Editing a nanobody against a Vibrio DUF2750 protein

The target is a DUF2750 domain-containing protein from the Vibrio harveyi group.

Target sequence: MIHNEQDFRDWLDAQLSEDIPERIIAFNINIYESPFLIEIVGSEEFDLDNEDWACNEDWLPKKRQIEVSESLFGSSWQTAEQTLCQFTKQYVNSCCSISQKALSNKSLSIGFVDGNLNIVKHT

Starting nanobody, numbered sequentially rather than by an antibody scheme: QVQLVESGGGLVQPGGSLRLSCAASGFTGDFRGMNWYRQVPGQGLEWVTSIFLEDLTFYADSVKGRFTVSRDNPKSTVSLQMNSLKPEDTGVYYCMAYSSDRRKGKHWGQGTQVTVSS

Predicted complex (target, then binder):
């Protein structure tokens, strides 16, 4: 379960440390509100103007979903999205070797499965 | 073209059981997750349970241990077994699936009435 930013970072490191096909050029982190959980999926496609690529499941990690503590949800789904989006931005901007290797020349987004997409990194 | 149809609602005494079904059609693949919500009289819409891929299930605290959600993928049907029903479980039960197209949002069924009364 993810209780804080370090747990979120550790989770992403674990997912991105798996064997990922070179054809995967973008990742999307889906947020579910009820229950509060996240997952990451990989896509062979990416488009800044059309979010359809974010529904692609061209790569899936072994344990794709993880629960997030309700303490991170805050007062609203908007607060929860802002918190997780900030964690994702910090992860991308870190000097972590796994992040740098796995995300080199690739895109990353995060958002609720039924909401707008937040593109955190794009090529 | 995605359609969800709930069935199995009815009148039952406290402590009784009901089994709801949600039949899905028009999906071009496996749905990402199927959810049950309920509209309780005088209250807002309340999440009840979810079932995700590989039968990963989650329950609201108010129904945990009494309700069981299950999936029959060959039939594109999700079932909700409701045991030890209480008057506060009375409401209209809806199933919901997330669209495979994010722009289309959520698909909702029309609902089925559950009434728990002596």
């Amino acid at each position: 379960m993810i209780h804080n930013e370090q747990d979120f970072r550790d989770w992403l490191d674990a997912q991105l440390s798996e064997d990922i096909p070179e054809r995967i050029i973008a990742f999307n982190i889906n947020i579910y509100e009820s229950p509060f959980l996240i997952e990451i999926v990989g896509s062979e496609e990416f488009d800044l103007d059309n979010e359809d690529w974010a529904c692609n499941e061209d790569w899936l990690p072994k344990k794709r979903q993880i629960e997030v503590s309700e303490s991170l949800f805050g007062s609203s789904w908007q607060t929860a999205e802002q918190t997780l989006c900030q964690f994702t931005k910090q992860y991308v901007n870190s000097c972590c070797s796994i992040s740098q290797k796995a995300l080199s020349n690739k895109s990353l987004s995060i958002g609720f499965v039924d909401g707008n997409l937040n593109i955190v990194k794009h090529t | 073209q995605v359609q969800l149809v709930e069935s199995g609602g009815g009148l039952v005494q406290p402590g009784g059981s009901l089994r709801l079904s949600c039949a899905a059609s028009g999906f071009t693949g496996d749905f990402r997750g199927m959810n049950w919500y309920r509209q309780v009289p005088g209250q807002g819409l309340e999440w009840v349970t979810s079932i995700f891929l590989e039968d990963l299930t989650f329950y609201a605290d108010s129904v945990k241990g009494r309700f069981t959600v299950s999936r029959d993928n060959p039939k594109s049907t999700v079932s909700l077994q409701m045991n030890s029903l209480k008057p506060e479980d009375t409401g209209v039960y809806y199933c919901m699936a997330y669209s495979s197209d994010r722009r289309k949002g959520k698909h909702w069924g029309q609902g089925t009435q559950v009434t728990v009364s002596s």

All structures and binding effects described here are computed predictions, not measurements.

Step 1 is K106E, in the nanobody's CDR3, where the lysine lies against target D114 and forms a salt bridge with it. Predicted binding is about unchanged, so the starting design remains the running best. The glutamate finds no lasting partner, but the pose shifts and the backbones of binder R32 and L53 hydrogen-bond to target Q65, which may offset the loss.

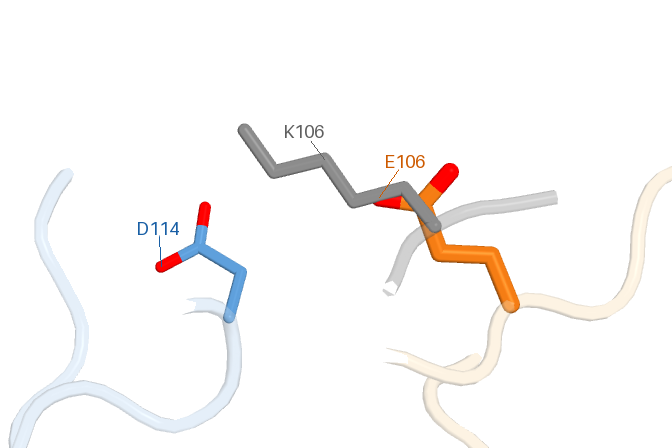
K106E beside target D114, with the old side chain gray, the new one orange and the target's residues blue. Each close-up shows one of several predicted models, with close polar atoms joined by dashes; some don't hold up in repeat predictions, and the text doesn't count them.

Step 2 is F58L in CDR2, replacing a ring that rests on target P35, L37 and E67. The edit is predicted to impair binding and is dropped. The model cannot place this variant reliably. Leucine is still hydrophobic, so the patch probably needs the breadth of an aromatic ring.

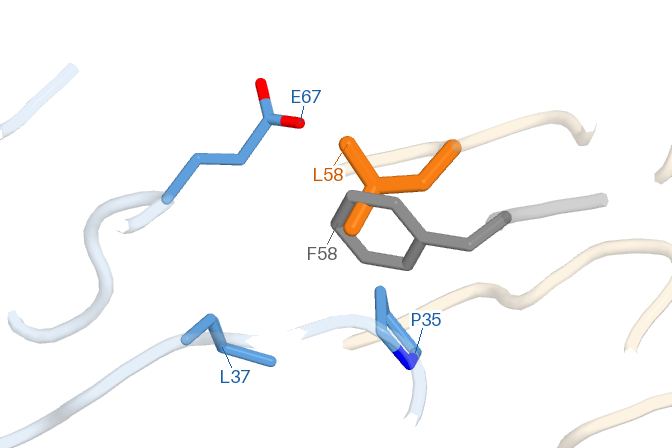
F58L with target P35, L37 and E67.

Step 3 is L56F/Y98F/R102P/R103F. Binder L56 grazes target Q65, while Y98 sits against target Y32, V113 and D114. R102 contacts target C55 and V113 and hydrogen-bonds to N30 and the F112 and G115 backbone, and R103 pairs with target D52. By the model, this variant is far less likely to bind. No dependable pose emerges. Losing both arginines' polar contacts is a plausible cause, but the edits cannot be separated.

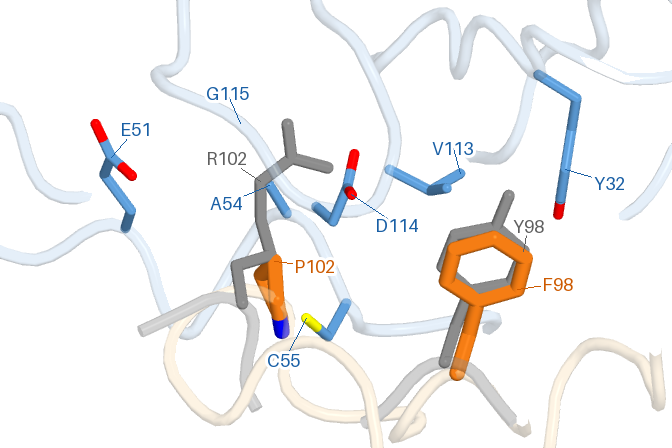
R102P and Y98F, overlaid on the earlier pose, near target Y32, C55, V113 and D114.

Step 4, F58I/Y98D/R102Q/K106R, changes the ring on target P35 and L37, the tyrosine on target Y32, the arginine reaching target N30 and the lysine paired with target D114. The set is predicted to impair binding severely, and its placement is uncertain. Removing both rings may cost packing, and the new aspartate could be repelled by target D114.

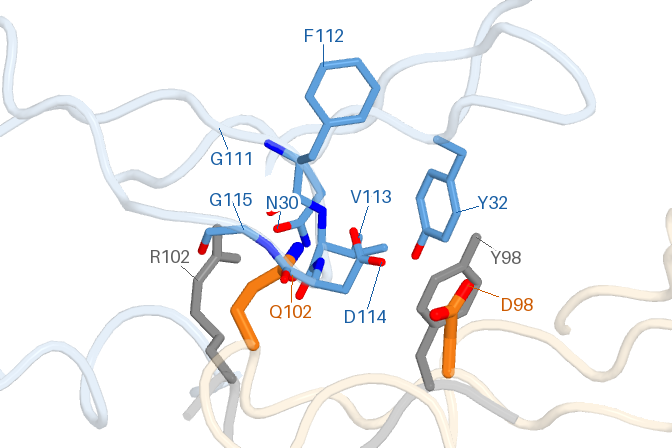
R102Q and Y98D, overlaid on the earlier pose, with target N30, Y32 and G111 through G115.

Step 5 is F52W, at a CDR2 phenylalanine lying against target Y32, P35 and L37. The variant is about as likely to bind, by the model, and is not kept. Tryptophan retains target Y32 and L37 and trades P35 for Q65. Binder R32 gains a hydrogen bond to target Y32 but nears the like-charged target R64, and CDR3 loses some contact, so gains and losses appear to cancel.

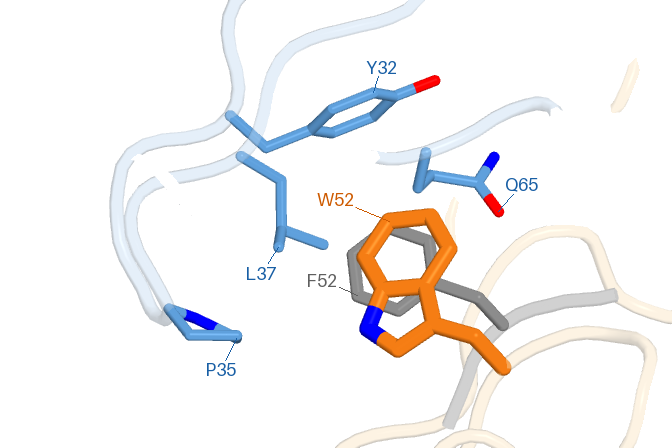
F52W among target Y32, P35, L37 and Q65.

Step 6 is F52P/L53I/F58L/G105I. The two phenylalanines together cover target Y32, P35, L37 and E67, whereas L53 and G105 only brush target R64 and D114, respectively. These edits are predicted to impair binding. There is no trustworthy pose to inspect, but F58L was unfavorable alone and may account for much of the result.

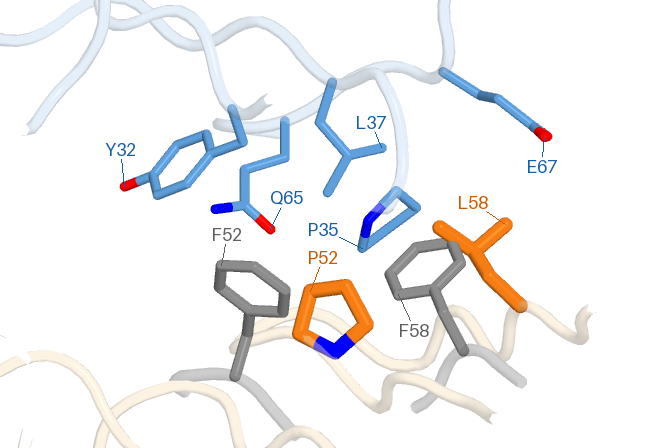
F58L and F52P with target Y32, P35, L37, Q65 and E67.

Step 7 is S50K/F52H/L56T/Y98R. Binder S50 hydrogen-bonds to the backbone of target S34, F52 and Y98 both lean on target Y32, and L56 skims target Q65. The model makes this variant much less likely to bind and cannot settle on its position. Lysine may be too long for the serine's place, and the more polar residues may cover target Y32 poorly.

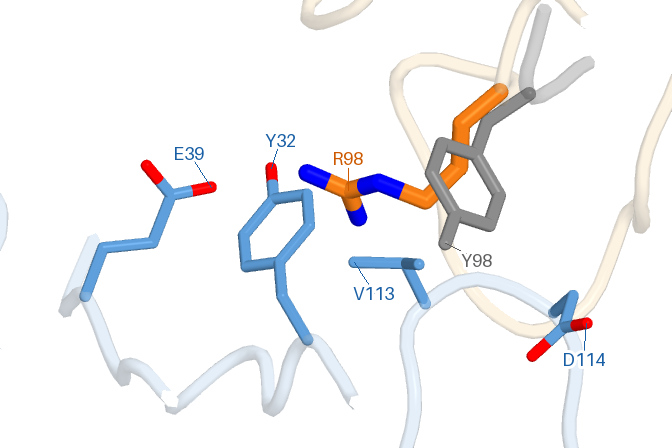
Y98R, overlaid on the earlier pose, near target Y32, E39, V113 and D114.

Step 8 is R102W, again on the starting design. It removes the arginine that touches target C55 and V113 and hydrogen-bonds to N30, F112 and G115. The edit is predicted to improve binding and gives a new running best. Tryptophan itself only grazes target D52 and C55, but the pose shifts. Binder R103 gives up its salt bridge to target D52, bonds to it through its own backbone instead, lies against target E51 and reaches the backbone of target F112. The benefit may therefore be indirect, with the neighboring arginine taking over the vacated site.

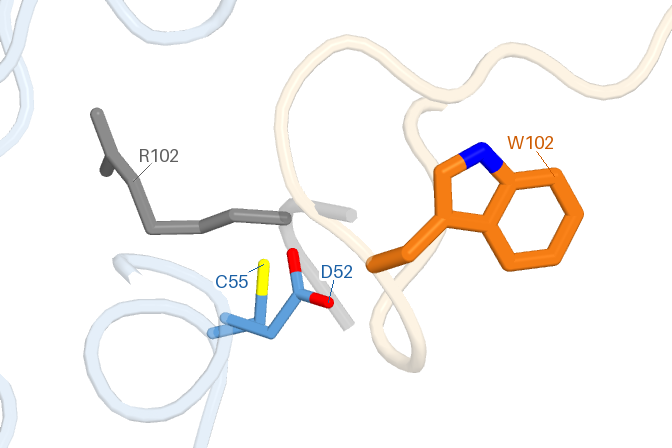
R102W near target D52 and C55, with the old binder overlaid on the new pose.

Step 9 adds R32K/F58I/Y98W/D101R to that design. Binder R32, in CDR1, forms a salt bridge with target E57. F58 covers target P35, L37 and E67, Y98 meets target Y32 and V113, and D101 hardly reaches target D52 and C55. The combination is predicted to impair binding greatly and is discarded. With no reliable pose, the cause is unclear, though losing the ring at 58 echoes step 2.

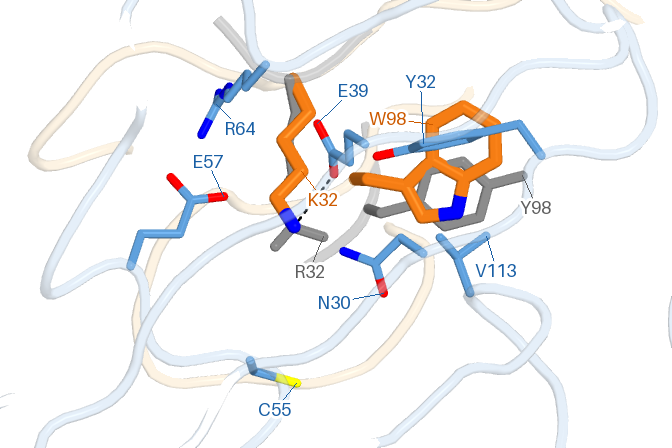
R32K and Y98W with nearby target residues, including Y32, E57 and V113.

Step 10 is G29S/L56N/Y98R/W102T. Binder G29 has no stable contact, L56 brushes target L37, Y98 rests on target Y32 and V113, and W102 skims target D52 and C55. By the model, the variant is less likely to bind. S29 stays unengaged, yet N56 hydrogen-bonds to target Q65, T102 to target D52, and R98 keeps target V113 while pairing with D114. These polar gains perhaps fail to repay the lost packing on target Y32 and the contacts that binder R103 and K104 give up.

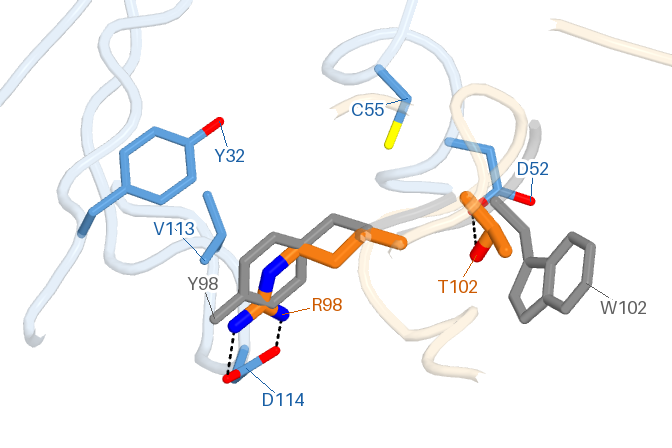
Y98R and W102T with target Y32, D52, C55, V113 and D114.

Step 11 is R32K/R103F. Binder R32 pairs with target E57. R103 now forms a salt bridge with target E51, touches C55 and L117, and hydrogen-bonds with D52, F112 and G115. The pair is predicted to impair binding sharply, leaving no convincing pose. A phenylalanine side chain offers neither charge nor hydrogen bonds, which makes it a likely cause, though R32K may contribute.

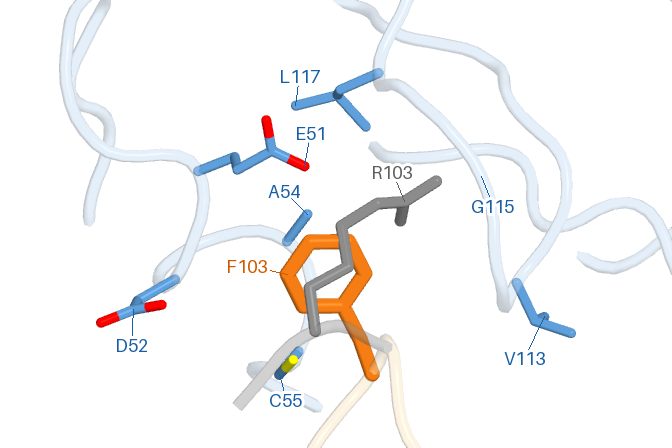
R103F amid target residues including E51, D52, C55, G115 and L117.

Step 12, R32S/S100Q, replaces the partner of target E57 and a serine in faint contact with target C55. This variant is far less likely to bind, by the model, and its geometry is unresolved. Serine is short and uncharged, so the missing salt bridge is a reasonable suspect, although S100Q is not tested separately.

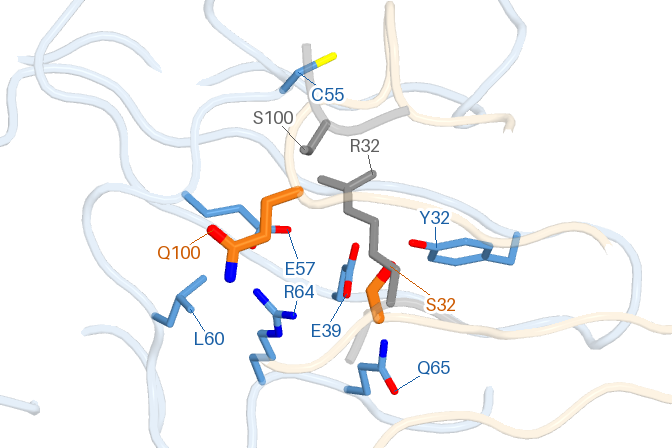
R32S and S100Q, overlaid on the earlier pose, near target Y32, C55, E57 and R64.

Step 13 is F52L/Y98D. Binder F52 contacts target Y32, P35, L37 and Q65, and Y98 contacts target Y32 and V113. Together the edits are predicted to impair binding heavily. The model finds no clear placement, possibly because target Y32 loses both aromatic partners at once.

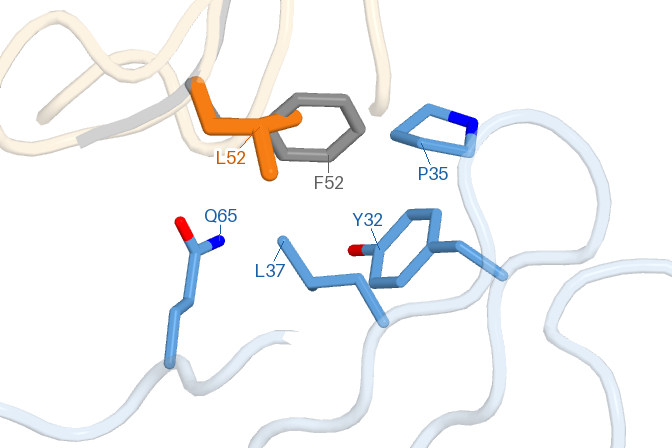
F52L, overlaid on the earlier pose, with target Y32, P35, L37 and Q65.

Step 14 is E54D/W102V, still on the step 8 design. Binder E54 has no persistent contact, and W102 lightly touches target D52 and C55. The variant is more likely to bind, by the model, and becomes the running best. Binder D54 is just as unengaged here and V102 just as peripheral, so the contacts do not explain the gain.

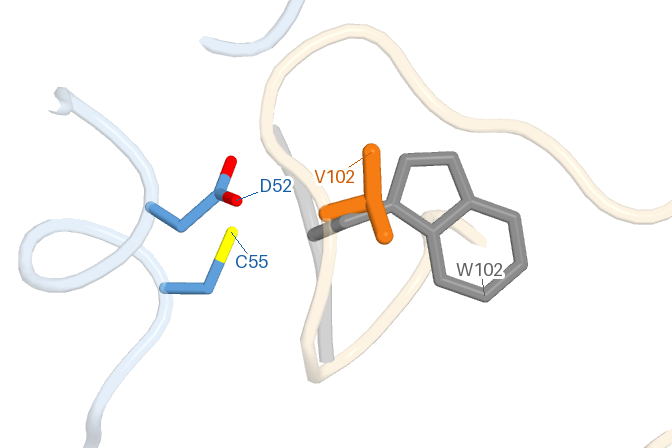
W102V beside target D52 and C55.

Step 15 is F58W/S100R/D101Y/K104G. Binder F58 lies on target P35, L37 and E67, S100 grazes target C55, and D101 grazes target D52 and C55. K104 pairs with target E51, runs along D114 to N116 and hydrogen-bonds to N116. The set is predicted to improve binding and is carried forward. W58 keeps the ring's contacts and adds a hydrogen bond to target Q65, while R100, Y101 and G104 make only light contact. Binder R103 gains a salt bridge to target E51, perhaps because the lysine no longer competes for it. No single edit can take the credit.

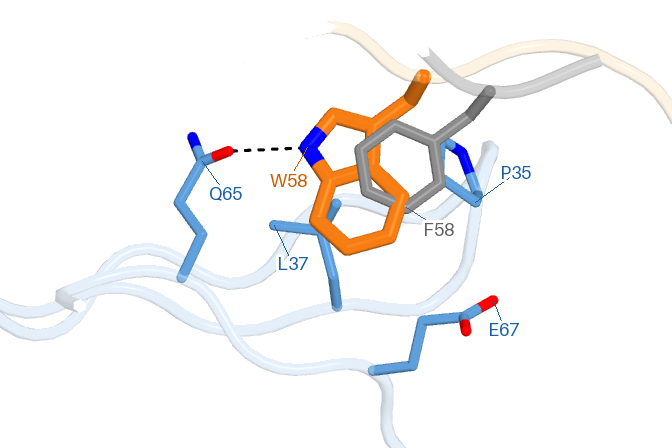
F58W with target P35, L37, Q65 and E67.

The overall best is the step 15 design, carrying E54D/F58W/S100R/D101Y/R102V/K104G relative to the start. By the model it is far more likely to bind than the starting nanobody, with moderate confidence in its interface.

Final sequence: QVQLVESGGGLVQPGGSLRLSCAASGFTGDFRGMNWYRQVPGQGLEWVTSIFLDDLTWYADSVKGRFTVSRDNPKSTVSLQMNSLKPEDTGVYYCMAYSRYVRGGKHWGQGTQVTVSS

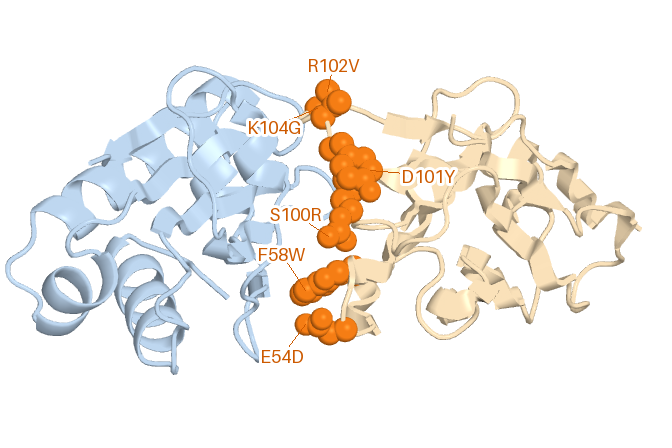
The whole final complex, with the target pale blue, the binder pale orange and side chains that differ from the start as orange spheres.

Against this target, the predictions favor aromatic cover for its Y32, P35, L37 and V113, supplied by binder W47, F52, W58 and Y98. The evidence is cleanest at binder position 58, where leucine alone is unfavorable, and at 52, where phenylalanine and tryptophan fare alike.

They also favor positive side chains facing the target's acids: binder R32 at target E57, and binder R103 at target E51 and the F112 and G115 backbone. Binder K106 pairs with target D114 but appears dispensable, and binder D54 pairs with target R64 in the final model. At binder position 102, tryptophan or valine is preferred to arginine despite making little contact.

The predictions argue against trading the rings for smaller or charged residues, and against replacing binder R32, Y98 or R103, although those three were only ever changed alongside other edits.